Client: The target is a stress-response A/B barrel domain-containing protein from Litoribrevibacter.

Target sequence: MKKLMLILVMSCFGAGCANWPEASNQALNQTSVERAPKEEMKGRVQHVVLIWFKSDVSEQYIKKVTDETKQLTHIPGVITVNAGQAIPSDRPMVDDSFDLGVTMTFDSVADMKAYVNHPEHKAFLKRYIMGKVEKLSIFDFQ

Starting nanobody, numbered sequentially: QVQLVETGGGLVQPGGSLRLSCTASGFISHHNFMTWYRQAPGKQRELVAVILLLNDVTNYTDSVRGRFTISRDNTKNMVYLQMNSLKPEDTAVYYCNVVGSSSWGQGTQVTVSS

The two are predicted to dock like this:
């Protein structure tokens, strides 16, 4: 870099050889140009929730909660919501013991955290989930 | 397994207040729920209050709503139940628990009597 500056002055048969931007200091940064870091290339956030309700919770109530869970797609930052019951299986590795499965997608961990704290999500939890659950499992990945 | 110890019970007059504490030995995921239950003589154990540790959303059984407050101190691994305007029907052994745990502590007796 330093060498070409001196040579270019010799080949300039007019004045004004220093007219390119002094961006030869690090104004051209490599990271602004070609590709995102590997962490930015991760897929969308997948949020998976499996719920076992208390034994006194009816199937009719679980169906209602399933339908209401699908409405969480209206919360800002939620890309998709899918909800349903376990599919019975004879395969020993399949855990089909949960009552409600939920999957959600987000563009980022920050969007998922905003969802967690969103007033509509908190109202949903208070109305349908709090005090009704025997067990839950949550899996987040991207 | 998490071990849970309830403290703060006692004898109090109607209209009085008590603060129960639940100390956990071990890690509790912030994705979990902490609960207070109570059991009166001859009755089933019933839910009193619940808190989601992730975002502090709370709920209560109707008979205590507005009188009891569940709270937590994550730095001390503790959950509290503030009980105000106590009534004779609040007399019970009070237990805390973590959703999904089959282990129960000894509980703490609350007696509301004139």
């Amino acid at each position: 870099m330093k060498k070409l500056m001196l040579i270019l002055v010799m080949s300039c048969f007019g004045a004004g050889c220093a007219n390119w931007p002094e961006a030869s200091n690090q104004a051209l940064n490599q990271t602004s140009v070609e590709r995102a870091p590997k962490e930015e290339m991760k897929g969308r956030v997948q949020h998976v929730v499996l719920i076992w309700f208390k034994s006194d919770v009816s199937e009719q109530y679980i169906k209602k909660v399933t339908d209401e869970t699908k409405q969480l797609t209206h919360i800002p930052g939620v890309i998709t919501v899918n909800a349903g019951q376990a599919i019975p299986s004879d395969r020993p590795m399949v855990d089909d013991s949960f009552d409600l499965g939920v999957t959600m997608t987000f563009d980022s961990v920050a969007d998922m955290k905003a969802y967690v704290n969103h007033p509509e999500h908190k109202a949903f939890l208070k109305r349908y989930i709090m005090g009704k659950v025997e067990k839950l499992s949550i899996f987040d990945f991207q | 397994q998490v071990q849970l110890v309830e403290t703060g019970g006692g004898l109090v007059q109607p209209g009085g207040s008590l603060r129960l504490s639940c100390t956990a030995s071990g890690f509790i995921s912030h994705h979990n729920f902490m609960t207070w239950y109570r059991q009166a003589p001859g009755k089933q154990r019933e839910l009193v209050a619940v808190i989601l540790l992730l975002n502090d959303v709370t709920n209560y059984t109707d008979s205590v709503r507005g009188r009891f407050t569940i709270s937590r101190d994550n730095t001390k691994n503790m959950v509290y139940l503030q009980m105000n305007s106590l009534k004779p029907e609040d007399t019970a052994v009070y237990y805390c628990n973590v959703v999904g745990s089959s282990s129960w502590g000894q509980g703490t007796q609350v007696t509301v009597s004139s």

Consultant: However plausible they seem, all structures and binding effects here are computed, not measured.

Client: What does H31Y do?

Consultant: The nanobody is more likely to bind, by the model, so this becomes the running best. In its CDR1, Tyr31 keeps histidine's contact with target Ile138 and adds a hydrogen bond to target Asp140. Binder Phe33 and Val57 also gain contacts, so the benefit may be indirect.

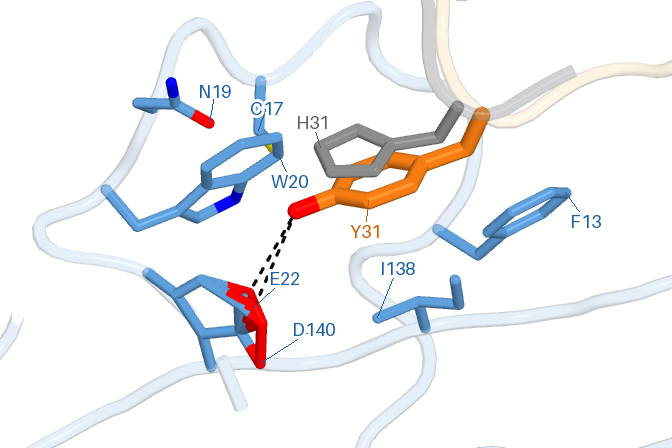
H31Y near target Ile138 and Asp140, with the old side chain gray, the new orange and target residues blue. The close-ups each come from a single predicted structure, whose polar contacts are dashed; the text counts only contacts that most of the models share.

Client: And S29A?

Consultant: Predicted binding becomes more likely, and Ala29 stays. The contacts don't explain why: neither residue steadily touches the target, and binder Tyr31 loses its new hydrogen bond.

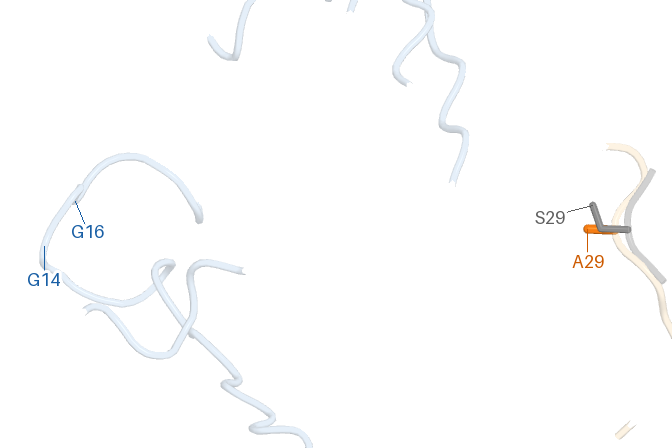
S29A with target Gly14 and Gly16.

Client: What about L52F, L54F and N59D together?

Consultant: That variant is far less likely to bind, by the model, with no reliable pose. In the running best, these CDR2 positions touch target Met130, Val116 and Lys126. Bulkier rings or the new charge might disrupt them, but the effects can't be separated.

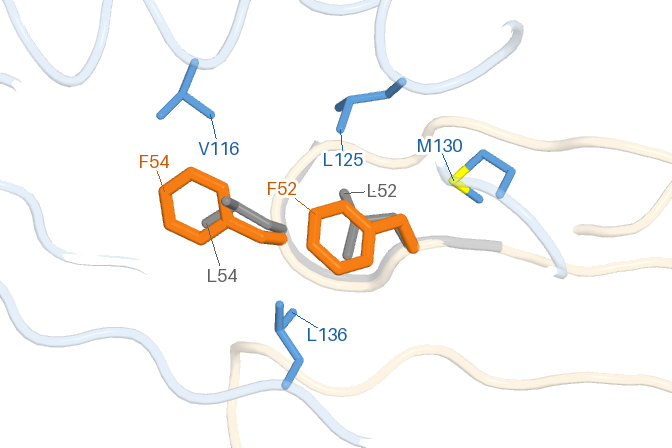
L52F and L54F laid onto the earlier pose, with target Val116 and Met130.

Client: How does V50M fare?

Consultant: The model makes it less likely to bind. Like valine, methionine touches target Met130, but binder Leu52 loses that contact and binder Tyr37 loses its hydrogen bond to target Lys54. The longer hydrophobic chain may displace neighbors without compensating.

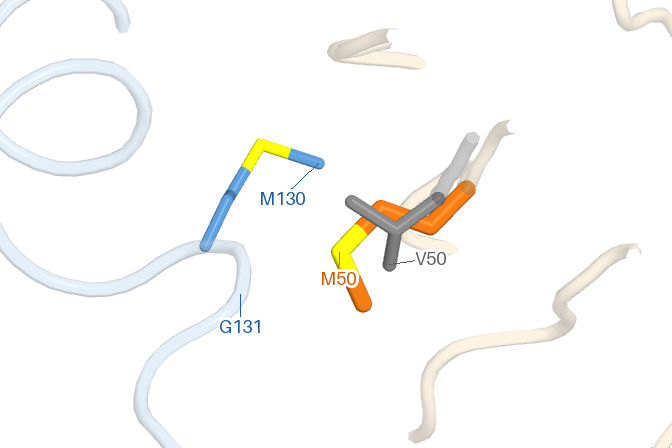
V50M with target Met130 and Gly131.

Client: And V50E, N59V and G100A?

Consultant: Together they make binding more likely in the model and form the new running best. Binder Glu50 keeps the contact with target Met130 and adds a hydrogen bond to the Gly131 backbone. Where glycine only grazed target Glu134, Ala100 in CDR3 bonds with it backbone to backbone and touches Lys135. These gains presumably outweigh the hydrogen bonds lost from binder positions 59 and 37, though no single replacement can take credit.

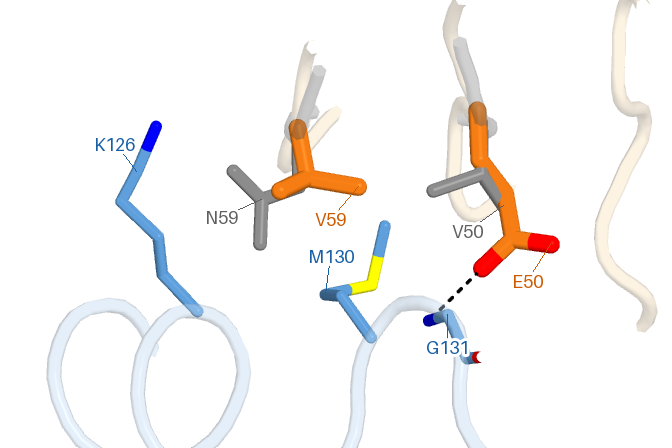
V50E and N59V with target Lys126, Met130 and Gly131.

Client: What happens with N55L and V57T?

Consultant: Binding is predicted to be far less likely. Binder Leu55 rests against target Val116 and Lys122 but lacks asparagine's hydrogen bonds to them. The more polar Thr57 keeps target Lys126 and Met130 while losing Lys122 and Leu125. Either change could be responsible.

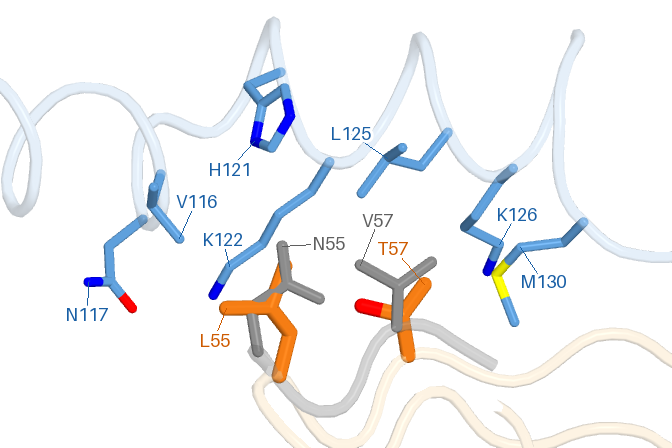
N55L and V57T with target Val116, Lys122, Leu125 and Met130.

Client: What of A29S, Y31H and V99P?

Consultant: The modelled chance of binding is about the same, so the running best stands. Binder position 29 still makes no steady contact, His31 lets go of target Leu136 and Ile138, and Pro99 only brushes Glu134. New hydrogen bonds, from binder Asn32 to target Leu136 and binder Tyr37 to target Lys54, may compensate.

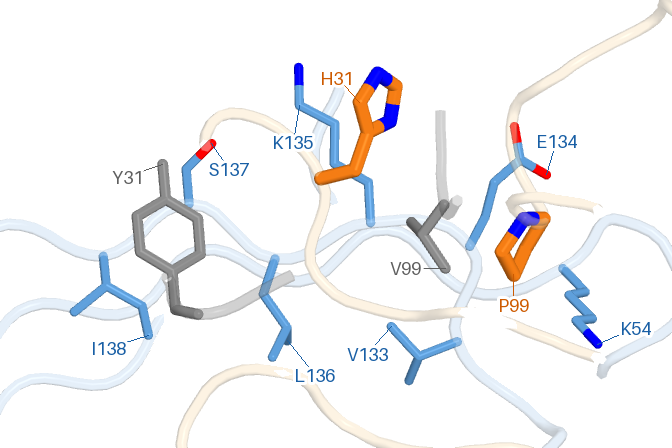
V99P and Y31H with target Glu134, Leu136 and Ile138.

Client: And Y31A alone?

Consultant: It is about as likely to bind, by the model, and isn't kept. The ring's contacts with target Leu136 and Ile138 vanish, but binder Asn32 again bonds to the Leu136 backbone. Tyrosine seems dispensable in this setting.

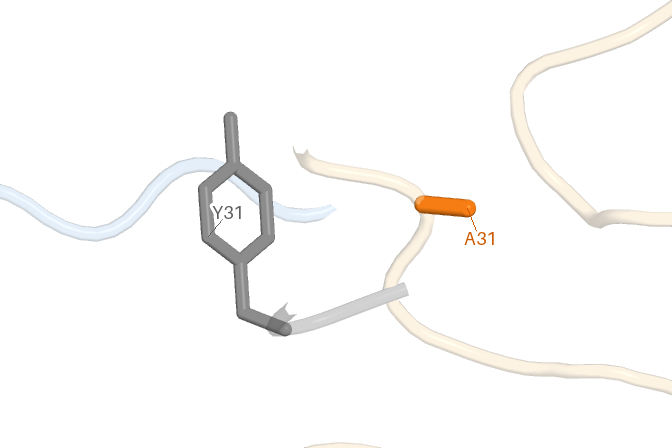
Y31A with the old binder laid onto the new pose and no target residue close enough to draw.

Client: What does F33L change?

Consultant: Predicted binding is essentially unchanged, so binder Phe33 stays. Leucine still meets target Met130 and Val133 but misses Leu136, which binder Asn32 picks up. A smaller hydrophobic side chain apparently suffices.

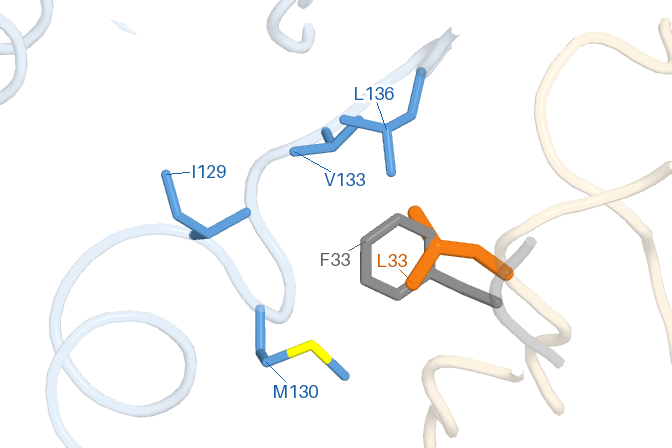
F33L with target Met130, Val133 and Leu136.

Client: How about V99D?

Consultant: This variant is less likely to bind, by the model. Valine lies against target Val133, Glu134 and Lys135, whereas aspartate hardly reaches Glu134, and binder Ala100 loses its backbone bond. Since the proline variant held up with equally little contact, a negative charge beside Glu134 is the likelier problem.

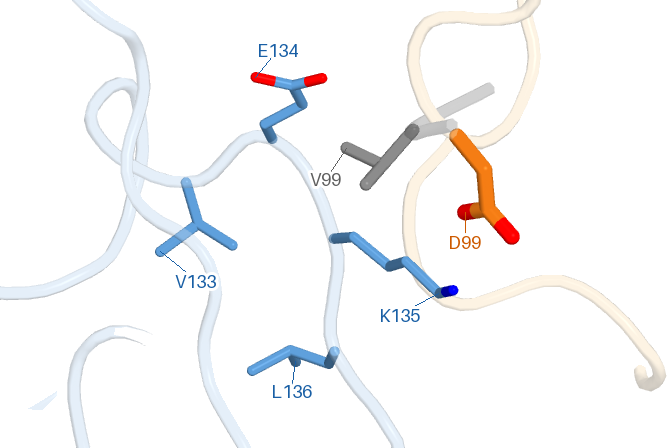
V99D with target Val133, Glu134 and Lys135.

Client: And N55R?

Consultant: The model finds binding far less likely and settles on no dependable pose. Binder Asn55 hydrogen-bonds to the target's Val116 backbone and sits against Lys122. Arginine is probably too long there, and brings positive charge toward that lysine.

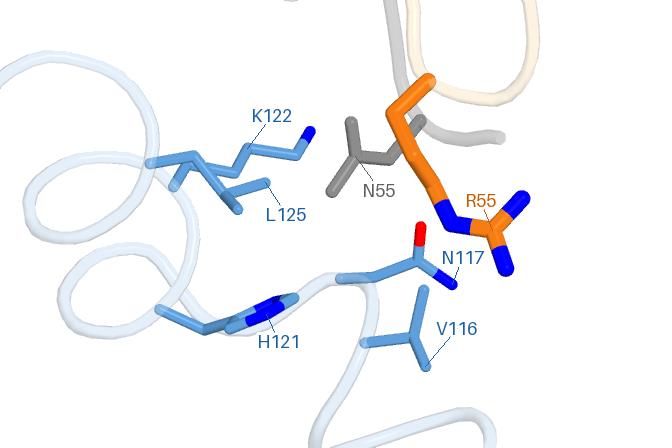
N55R with target Val116 and Lys122.

Client: What does V57D do?

Consultant: It too is far less likely to bind in the model. Valine nestles among target Lys122, Leu125, Lys126 and Met130; aspartate keeps only Lys126. The pose shifts, and binder Asn55 and Ala100 lose hydrogen bonds. Despite the lysines, this spot seems to need hydrophobic contact, which their carbon chains can offer.

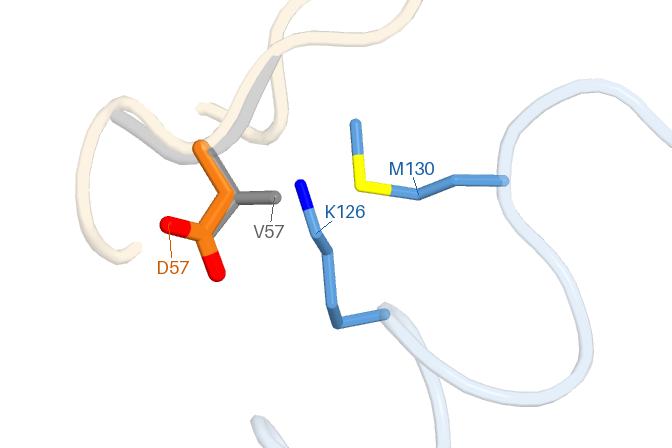
V57D with target Lys126 and Met130, the old binder laid onto the new pose.

Client: What about L52V with V59W?

Consultant: The pair is more likely to bind, by the model, and is carried forward. Binder Val52 keeps leucine's contact with target Met130, while Trp59 extends from Met130 to Gly131, and binder Tyr37 regains its bond to target Lys54. Binder Glu50 loses Met130 and Val57 loses Leu125. The broad ring may cover this loop better, though neither replacement appears alone.

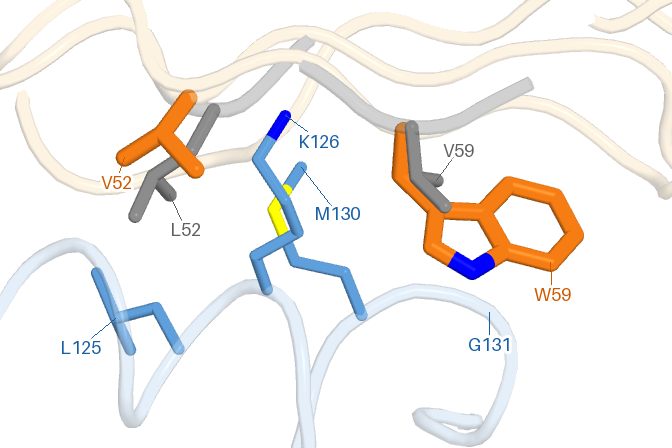
V59W and L52V with target Met130 and Gly131.

Client: And V57Q with T58V?

Consultant: Computed binding becomes far less likely, with no trustworthy pose. In the running best, binder Val57 touches target Lys122, Lys126 and Met130, and Thr58 bonds to Lys126 through its backbone. Valine could retain such a bond, so I suspect polar Gln57, without proof.

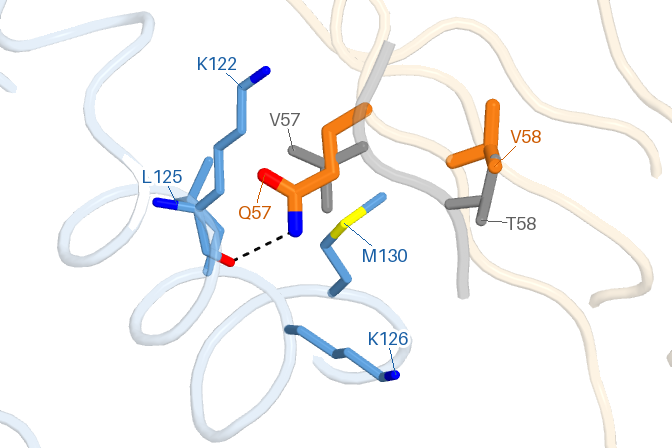
V57Q and T58V with target Lys122, Lys126 and Met130.

Client: How do L54D and T58D fare?

Consultant: They leave the nanobody less likely to bind, by the model. Binder Asp58 trades the backbone bond for a salt bridge with target Lys126, but Asp54 only skims Val116, where leucine sat firmly. Binder Phe33 also loses target Met130. The salt bridge apparently can't offset the lost packing.

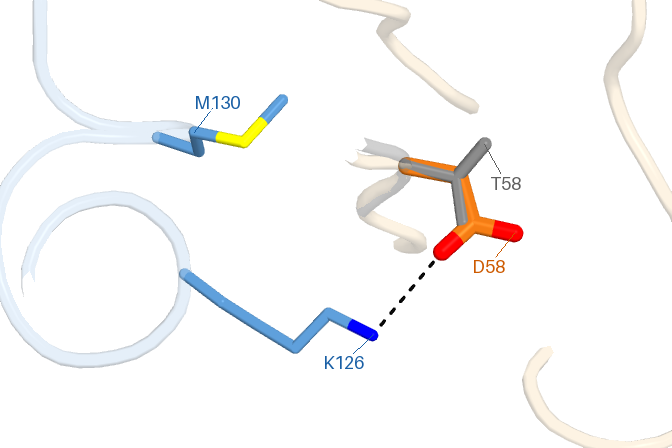
T58D with target Lys126 and Met130.

Client: What about L54R and T58S?

Consultant: That variant is predicted far less likely to bind and has no convincing pose. Serine could preserve binder Thr58's backbone bond to target Lys126, so replacing the leucine against target Val116 with a charge is the more plausible, though unproven, cause.

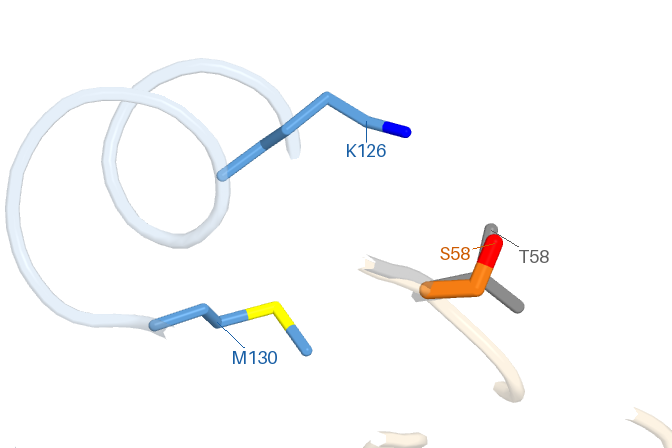
T58S laid onto the earlier pose, with target Lys126 and Met130.

Client: And Y31K, N55G and W59N?

Consultant: By the model, binding is far less likely, and no pose is credible. These remove the binder side chains meeting the target's Leu136 strand, Val116 helix and Met130 loop, respectively, so blame can't be assigned.

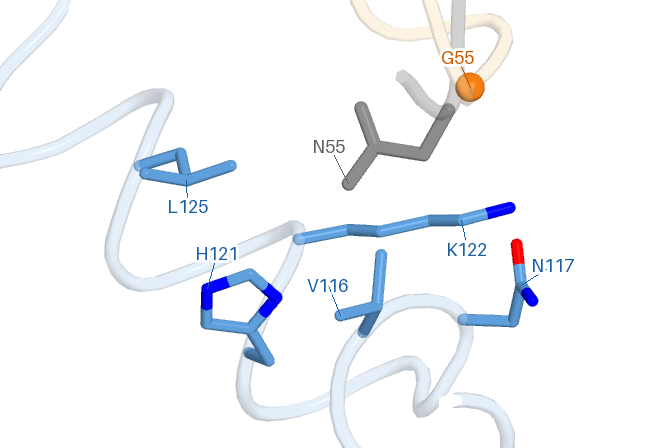
N55G with target Val116 and Lys122.

Client: Which design is best overall?

Consultant: The one carrying S29A, H31Y, V50E, L52V, N59W and G100A. It is far more likely to bind than the start, by the model, with a confidently predicted interface.

Final sequence: QVQLVETGGGLVQPGGSLRLSCTASGFIAHYNFMTWYRQAPGKQRELVAEIVLLNDVTWYTDSVRGRFTISRDNTKNMVYLQMNSLKPEDTAVYYCNVVASSSWGQGTQVTVSS

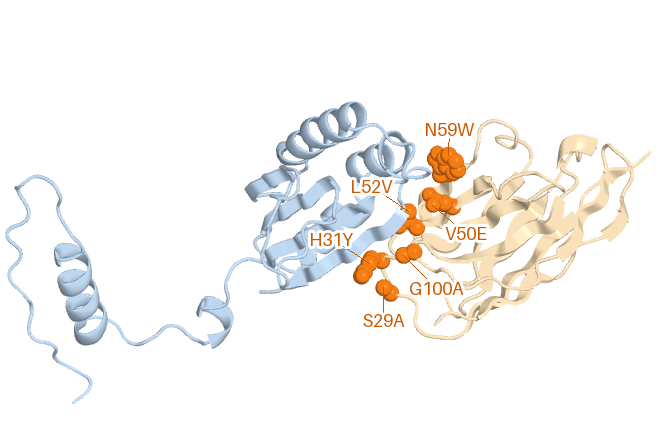
The final complex, target pale blue and binder pale orange, with side chains that differ from the start as orange spheres.

Client: So what does this target want?

Consultant: The predictions favor hydrophobic cover around target Met130, from binder Phe33, Val52, Val57 and Trp59, plus Leu54 against target Val116. They favor hydrogen bonds to the target's backbone: binder Asn55 to Val116, Glu50 to Gly131, and Ala100 to Glu134. Binder position 31 is fairly forgiving, and 33 accepts leucine.

They argue against aspartate at binder 57 or 99, arginine at 55 and methionine at 50. Every variant replacing binder Leu54, Asn55 or Val57 fares worse, though often alongside other changes, so those three are best preserved.